Engineer: The target is an autoinducer 2-degrading protein from Hyphomicrobiales: MFVQFVTINVKPGFADQFEKAFRINFEGTRKEPGNLRFDVLRSQDEPNRYTIYEVFRDEDAFQAHKQSEHYAECVRLIDPIIVLPRPKQYFDAVMIDLAGTEN

The starting design is a 90-residue minibinder: MKIIEEYLEKLKKGEDIEEEALKLYEELKPKFGPPPYYANEDSLISALLKSDSEGKILYQILYFFLSESGGDQEKFRKFLERFLKKKEEQ

Folding the sequences together gives this model.
Amino acid sequence: MFVQFVTINVKPGFADQFEKAFRINFEGTRKEPGNLRFDVLRSQDEPNRYTIYEVFRDEDAFQAHKQSEHYAECVRLIDPIIVLPRPKQYFDAVMIDLAGTEN
Amino acid sequence: MKIIEEYLEKLKKGEDIEEEALKLYEELKPKFGPPPYYANEDSLISALLKSDSEGKILYQILYFFLSESGGDQEKFRKFLERFLKKKEEQ
Repeated sequence: MFVQFVTINVKPGFADQFEKAFRINFEGTRKEPGNLRFDVLRSQDEPNRYTIYEVFRDEDAFQAHKQSEHYAECVRLIDPIIVLPRPKQYFDAVMIDLAGTEN
Repeated sequence: MKIIEEYLEKLKKGEDIEEEALKLYEELKPKFGPPPYYANEDSLISALLKSDSEGKILYQILYFFLSESGGDQEKFRKFLERFLKKKEEQ
């Protein structure tokens, strides 16, 4: 499994616009045969900070995701409204509950 | 490409360059607009080697550091070593 958390800080006033852009990526990603989980989470303490929880079958599935049209469109749409950097953390899957996921 | 070489030397010494890189990226961003997407590092390096704009090269390298690598200084150090090595081979 390929497991990643991405932290994205959104410019003040742009949270709704960010979520609309990520809806595109979310809906496309959930149709990918290699995607096992794609969750968009908003911090309760920092309302413009998001964490994206992603699980793919392997690194090849993750690379296919990064080459998708829904990924490219999302990146293009969020580029002007986010604050860099976009920190990434990688994990080994010790125990992952996939109940309720399609594939 | 004096700034890029200075970044590499700082990274080799274990210095944290994120803050100064972000400051320079924000200075350059109004000049160049959204950077193009590249599928992998080799495609990005190939495009950088063909560019004759030092400002655009620097902007795209900083975007790679801050966005694609997520601010990971070890990934950035390795990327800079590969880029500069290929530039010397030209």

How does it sit?

Analyst: Binder helices 2 and 4 meet a target loop, with L22, Y25, Y63, L66 and S67 gathered around target L84. Binder Y37 and E68 reach target K66 on a helix. Every structure and binding outcome here comes from computed models of the complex, not from measurement.

Engineer: The first trial is E68R. That helix 4 glutamate forms a salt bridge with target K66 and a backbone hydrogen bond to target K88. What happens?

Analyst: Predicted affinity falls, and the binder has no reliable placement. Arginine probably turns attraction into repulsion beside these lysines.

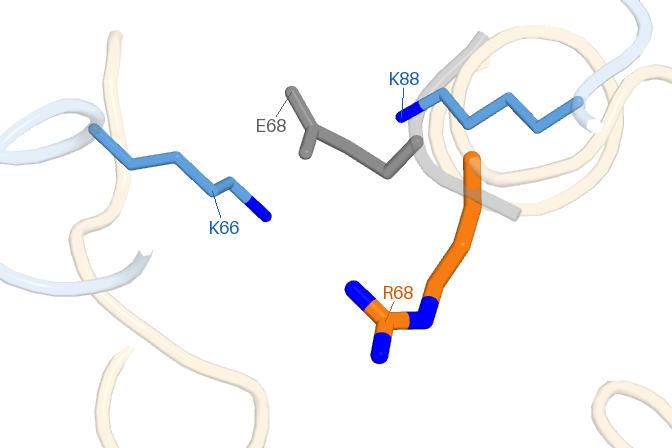
Binder edit E68R overlaid on the earlier pose near target K66 and K88, with the old side chain gray, the new one orange and target residues blue. In every panel, a dashed line is a polar contact in that particular model; only those that persist from model to model count as bonds in the text.

Engineer: What about L22Y with S67Y? Both original residues rest against target L84, and the serine hydrogen-bonds to target R86.

Analyst: The calculation disfavors the pair and leaves the pose uncertain. Two added rings may crowd the loop, or the serine's bond may be missed.

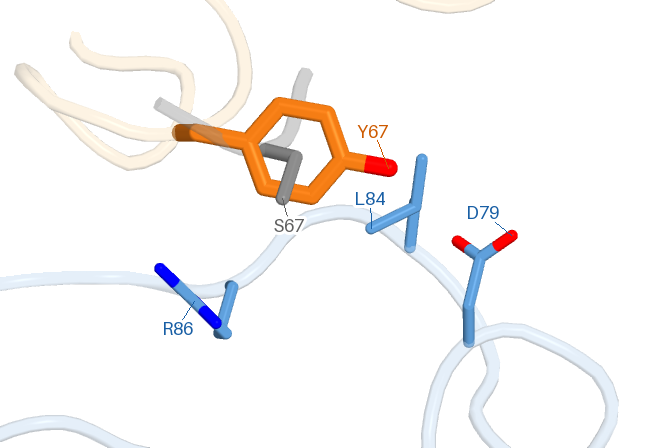
Binder edit S67Y with target D79, L84 and R86.

Engineer: Next come L22Y, Y25V and Y37D. Binder L22 and Y25 contact target L84, while loop residue Y37 lies against target K66 and hydrogen-bonds to its backbone.

Analyst: Together they are predicted to be neutral, so the baseline stays. Binder Y22 contacts target V83 and L84, V25 only grazes that leucine, and D37 meets target Y71. Binder Y63 gains packing and a hydrogen bond with target D79. Gains may offset losses, with the smaller valine perhaps making room for the tyrosine.

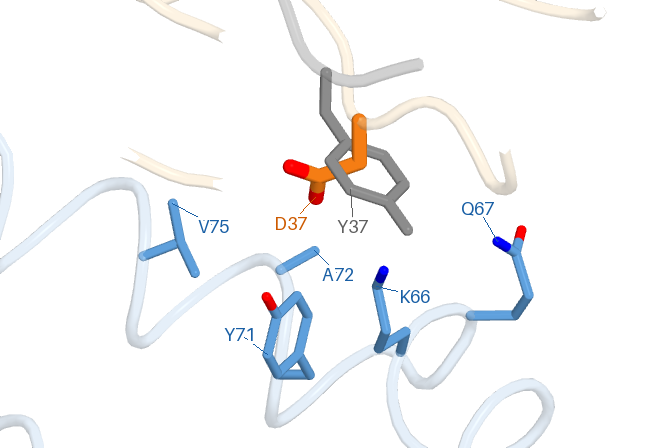
Binder edit Y37D with target K66, Q67, Y71, A72 and V75.

Engineer: And L22E with Y25A, replacing those same helix 2 contacts to target L84?

Analyst: Predicted affinity drops, with no dependable pose. Adding a charge and removing a ring likely leaves the target leucine with poorer hydrophobic cover.

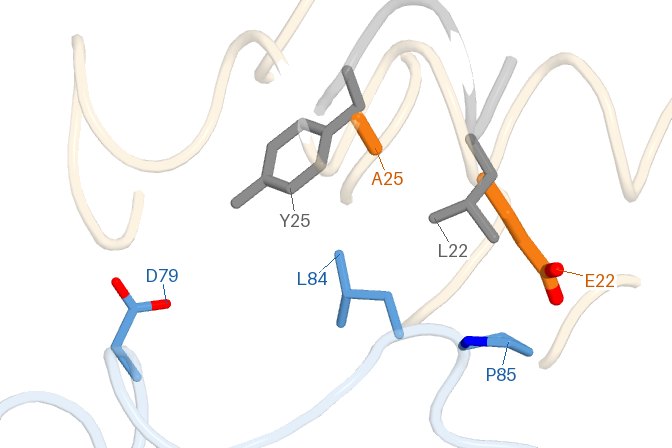
Binder edits L22E and Y25A with target D79, L84 and P85.

Engineer: How do L22F and G71M fare? The leucine contacts target L84, and the loop glycine just brushes target P85.

Analyst: They are predicted to be deleterious, and the binder's position is unresolved. Both add bulk, and methionine restricts a flexible backbone, but either edit could be responsible.

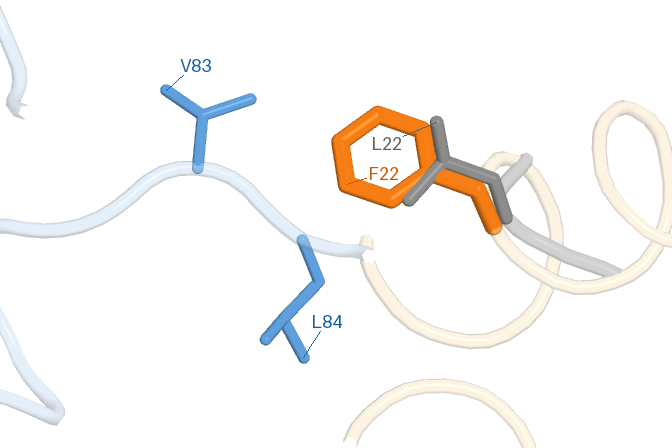
Binder edit L22F overlaid on the earlier pose, with target V83 and L84.

Engineer: Consider K29D, P35V and L66A. Binder K29 on helix 2 and P35 in a loop skim target D79. L66 on helix 4 nestles against target L84 and P85 and shares a backbone hydrogen bond with target R86.

Analyst: This set is disfavored by the calculation, which finds no convincing pose. Alanine would give up hydrophobic contact, and aspartate could repel target D79.

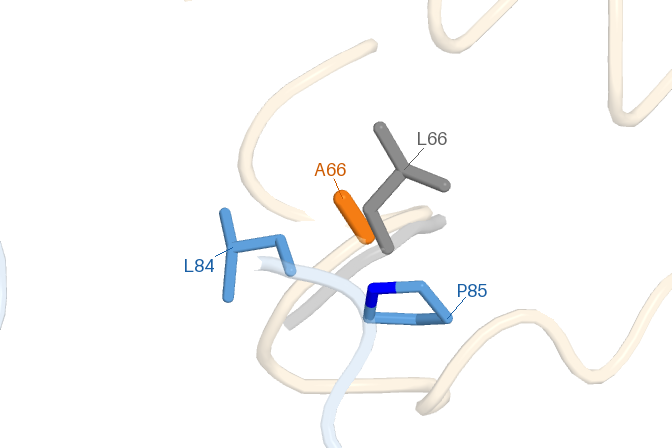
Binder edit L66A with target L84 and P85.

Engineer: Now Y25V, K29R and G70D. The tyrosine contacts target L84, the lysine grazes target D79, and the loop glycine runs lightly along target residues 85 to 88.

Analyst: Predicted affinity declines, and the docking is uncertain. Y25V appears in the earlier neutral combination, so it can be accommodated. Aspartate may fit poorly in the glycine's space, though that edit is not isolated.

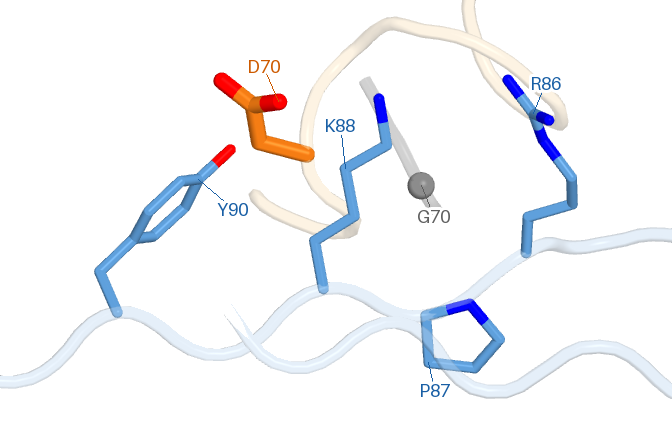
Binder edit G70D overlaid on the earlier pose, with target R86, P87, K88 and Y90.

Engineer: What does E18Y do alone? The glutamate on helix 2 leans on target P85.

Analyst: It is predicted to be deleterious and yields no trustworthy pose. Aromatic rings often stack well on proline, so the old contact does not explain this loss.

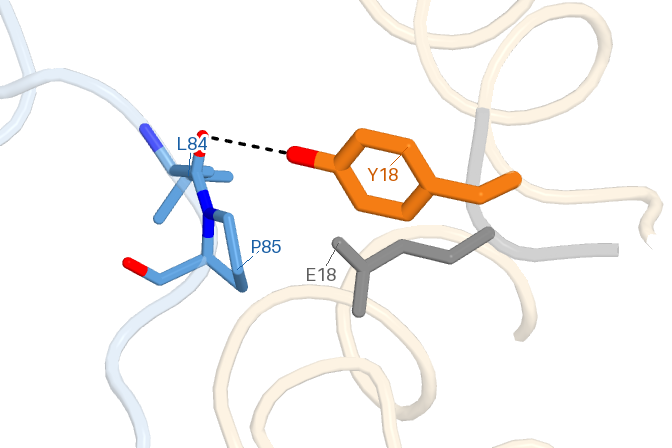
Binder edit E18Y with target L84 and P85.

Engineer: Suppose E18Y comes with Y37A and Y63V. The original residues touch target P85, K66 and L84, respectively.

Analyst: Predicted affinity falls, without a settled pose. Removing two rings may cost contact, but E18Y is already disfavored alone, so their share is unknown.

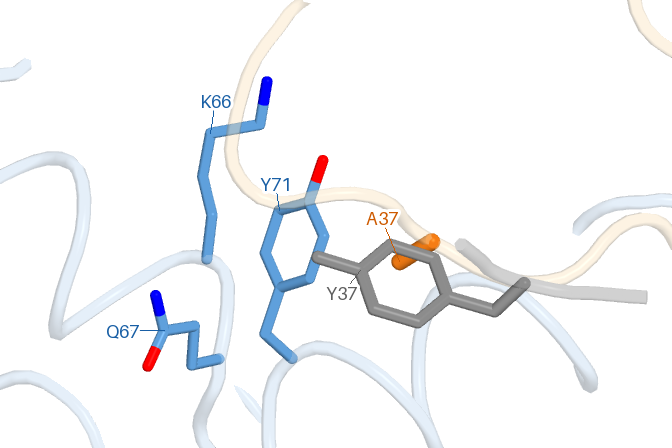
Binder edit Y37A with target K66, Q67 and Y71.

Engineer: Then L22Y with L66F? Both leucines contact target L84, and binder L66 also meets target P85 and the backbone of target R86.

Analyst: The calculation disfavors them and cannot place the binder reliably. Since L22Y is tolerated in one combination, suspicion leans toward L66F.

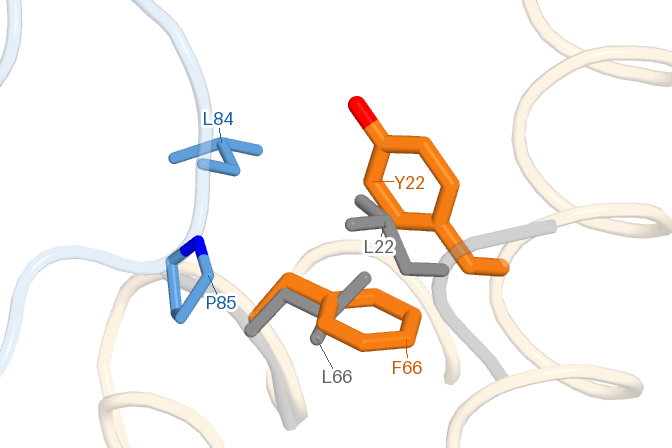
Binder edits L66F and L22Y with target L84 and P85.

Engineer: And L66F by itself, changing only that leucine against the target loop?

Analyst: Predicted affinity goes down, and the pose is again doubtful. Hydrophobicity alone seems insufficient. A rigid ring may fit poorly where the two backbones approach closely enough to hydrogen-bond.

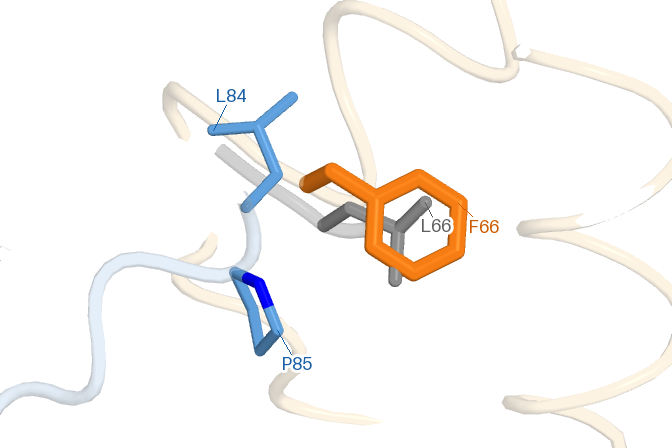
Binder edit L66F with target L84 and P85.

Engineer: What about Y25F, which removes the hydroxyl from a ring lying against target L84?

Analyst: Predicted affinity rises, and this becomes the baseline. Binder F25 keeps the contact, Y37 gains one with target A72, and Y63 packs and hydrogen-bonds with target D79. A nonpolar ring likely suits the leucine's surroundings better. The Y63 contacts also appear in the neutral trial, so they may not explain the gain.

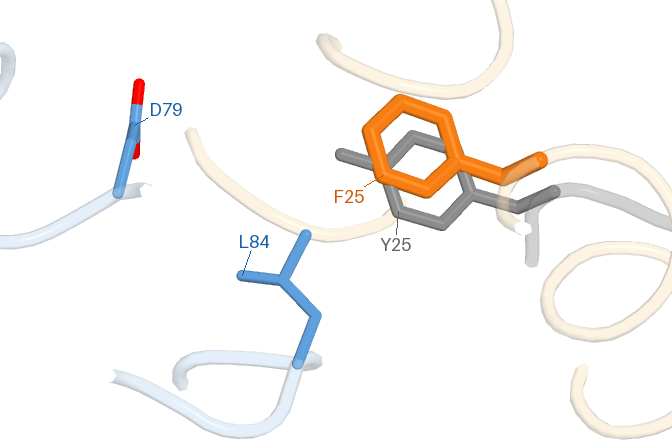
Binder edit Y25F with target D79 and L84.

Engineer: On that baseline, the edits are L22Y, Y63H and L66D. Binder L22 now only grazes target L84, Y63 bonds to target D79, and L66 keeps its contacts with the target loop.

Analyst: Predicted affinity falls sharply, with no credible pose. Aspartate would put a charge against hydrophobic residues, and the shorter histidine might not reach target D79. Their effects cannot be separated.

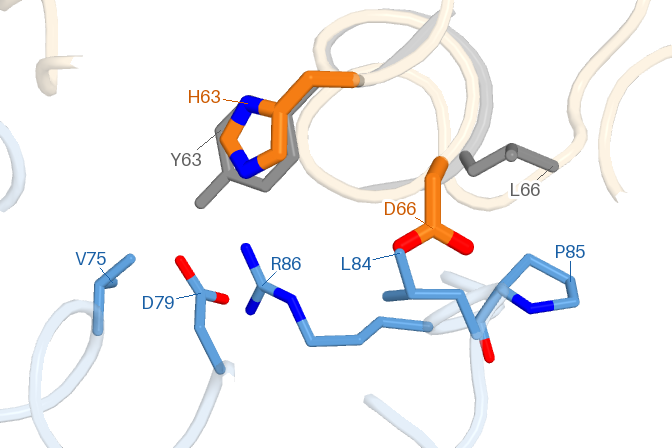
Binder edits L66D and Y63H overlaid on the earlier pose, with target V75, D79, L84, P85 and R86.

Engineer: Take L22V, A39P and F79L. Binder L22 brushes target L84, loop residue A39 touches target Q67, and F79 on helix 5 has no lasting target contact.

Analyst: The calculation favors the trio, and all three carry forward. Binder V22 lightly touches target L84 and P85, P39 still meets target Q67, and L79 stays off the interface. Proline might stiffen the loop, but the contacts change too little to explain the gain or credit any one edit.

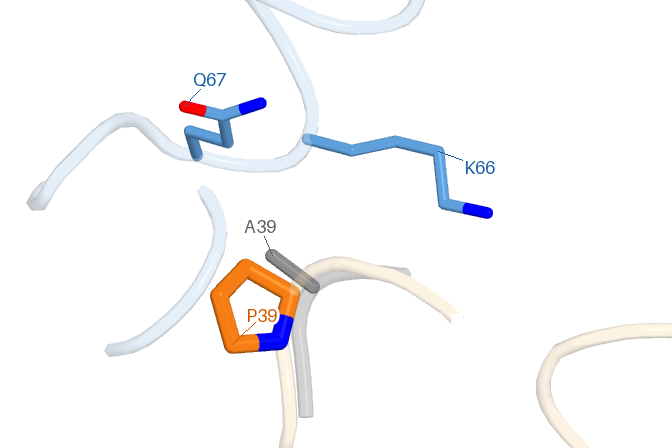
Binder edit A39P with target K66 and Q67.

Engineer: How about P35N with E68Q? The proline skims target D79. The glutamate now forms salt bridges with target K66 and R86, packs and hydrogen-bonds with target Y71, and keeps its backbone bond to target K88.

Analyst: They are predicted to be strongly deleterious, and the pose is unresolved. Glutamine has a similar shape but no charge, which suggests the salt bridges matter, as E68R does. Losing the proline could also contribute.

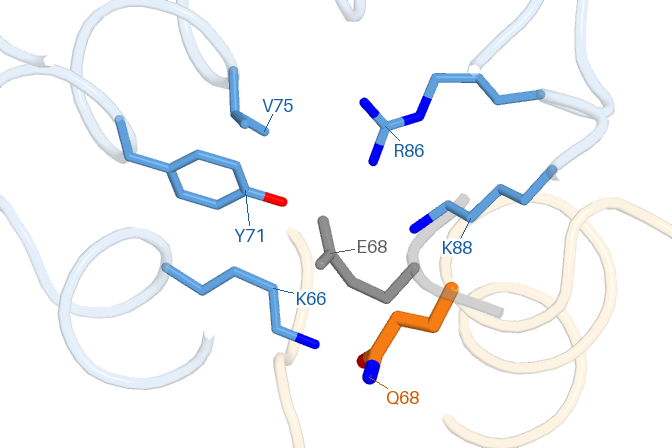
Binder edit E68Q with target K66, Y71, V75, R86 and K88.

Engineer: And V22F, E68L and G71A? The valine grazes target L84 and P85, the glutamate holds that same polar network, and the glycine brushes target P85.

Analyst: Predicted affinity drops steeply, with no secure placement. Leucine cannot form salt bridges, a plausible cause, although the other two edits add bulk beside the target loop.

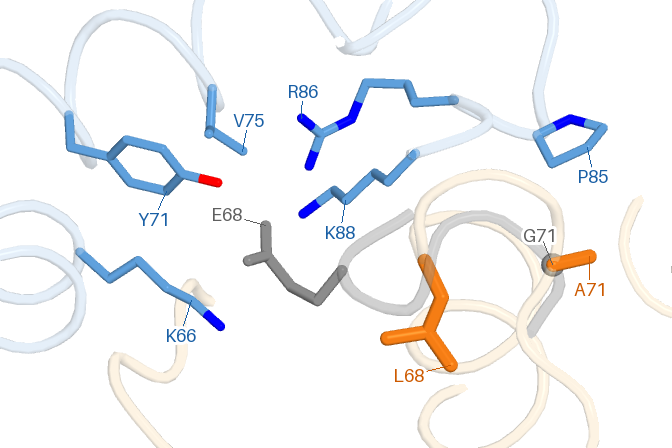
Binder edits E68L and G71A overlaid on the earlier pose, with target K66, Y71, V75, P85, R86 and K88.

Engineer: Next are F25Y, K29E and S67N. Binder F25 contacts target L84, K29 sits near the like charge of target K11, and S67 hydrogen-bonds to target R86.

Analyst: The calculation heavily disfavors them and gives no reliable pose. F25Y undoes an earlier gain, and asparagine may distort the serine's bonding geometry. Any relief of repulsion from K29E seems insufficient to compensate.

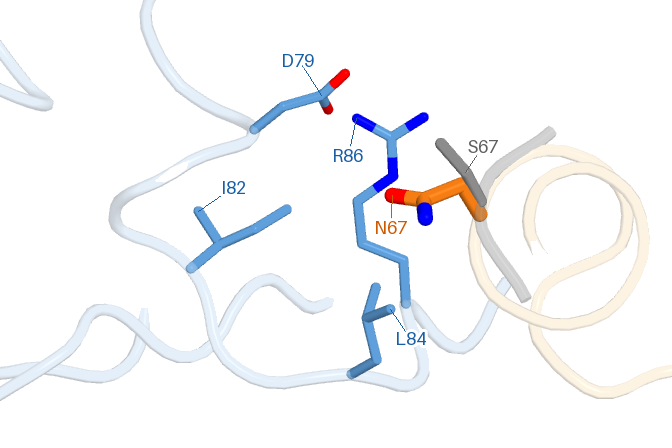
Binder edit S67N with target D79, I82, L84 and R86.

Engineer: What of F25I, S67I and G70Y? The phenylalanine meets target L84, the serine bonds to target R86, and the glycine skirts target residues 85 to 88.

Analyst: Predicted affinity falls a long way, and the docking is uncertain. The set removes a contacting ring and the serine's hydroxyl while adding bulk at the glycine. Any of these could disturb the fit.

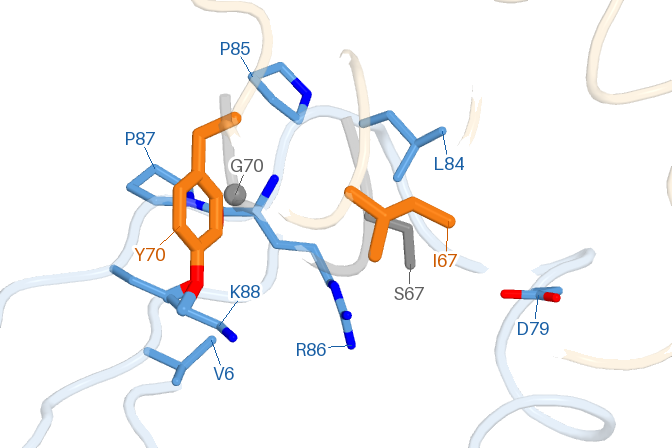
Binder edits G70Y and S67I with target V6, D79, L84, P85, R86, P87 and K88.

Engineer: Then I61A with S69L? Both sit on helix 4, and neither touches the target consistently.

Analyst: The pair is predicted to be beneficial and becomes the baseline. Neither new residue makes steady target contact, but binder P39 gains contact with target K66, and K29 no longer lies close to target K11. The effect is probably indirect, perhaps through the binder's own packing, and neither edit is isolated.

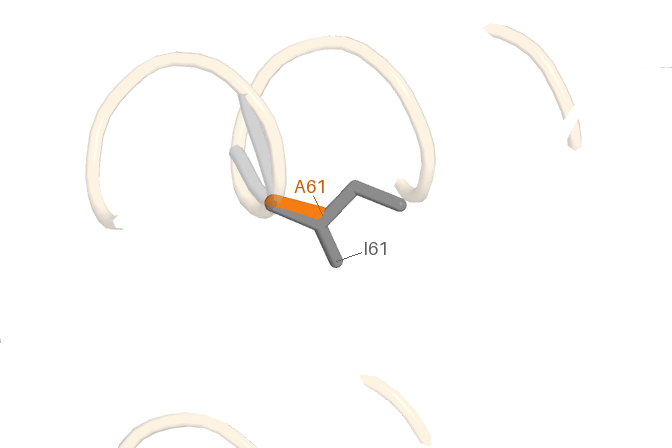
Binder edit I61A, with no target residue close enough to be drawn.

Engineer: Which design is best overall?

Analyst: That last baseline, carrying L22V, Y25F, A39P, I61A, S69L and F79L. Its predicted affinity is far above the start's, and its interface is modeled with confidence.

Its sequence is: MKIIEEYLEKLKKGEDIEEEAVKLFEELKPKFGPPPYYPNEDSLISALLKSDSEGKILYQALYFFLSELGGDQEKFRKLLERFLKKKEEQ

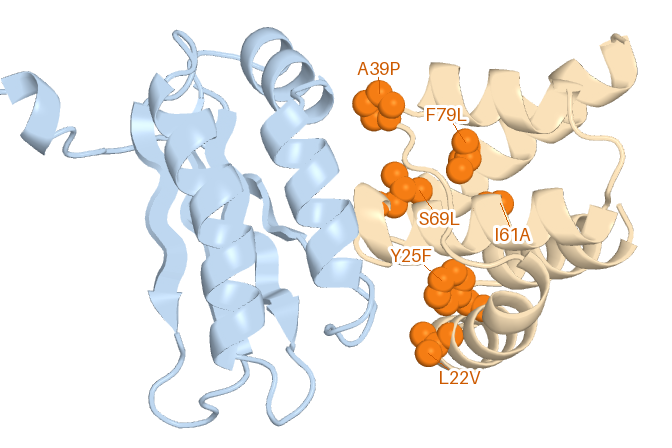
The whole final complex, with the target pale blue, the binder pale orange and side chains that differ from the start as orange spheres.

Engineer: So what does this target want from a binder?

Analyst: The predictions favor a well-fitted hydrophobic surface around target L84 and P85: a nonpolar ring at binder position 25, and leucine at 66, whose backbone bonds to target R86. Binder E18 rests on target P85, while Y63 covers target L84 and hydrogen-bonds to target D79.

They also favor a negative charge at binder position 68, where glutamate in the final model pairs with target K66, R86 and K88 and bonds to target Y71. Binder Y37 and P39 hydrogen-bond with target K66 and lie along its helix, and binder K75 bonds to target Y90. Positions 22 and 37 tolerate change in some combinations.

The clearest binder edits to avoid are E68R, L66F and E18Y, each disfavored alone. Enlarging binder S67, G70 or G71 also looks unfavorable in the predictions, though that evidence comes only from combined edits.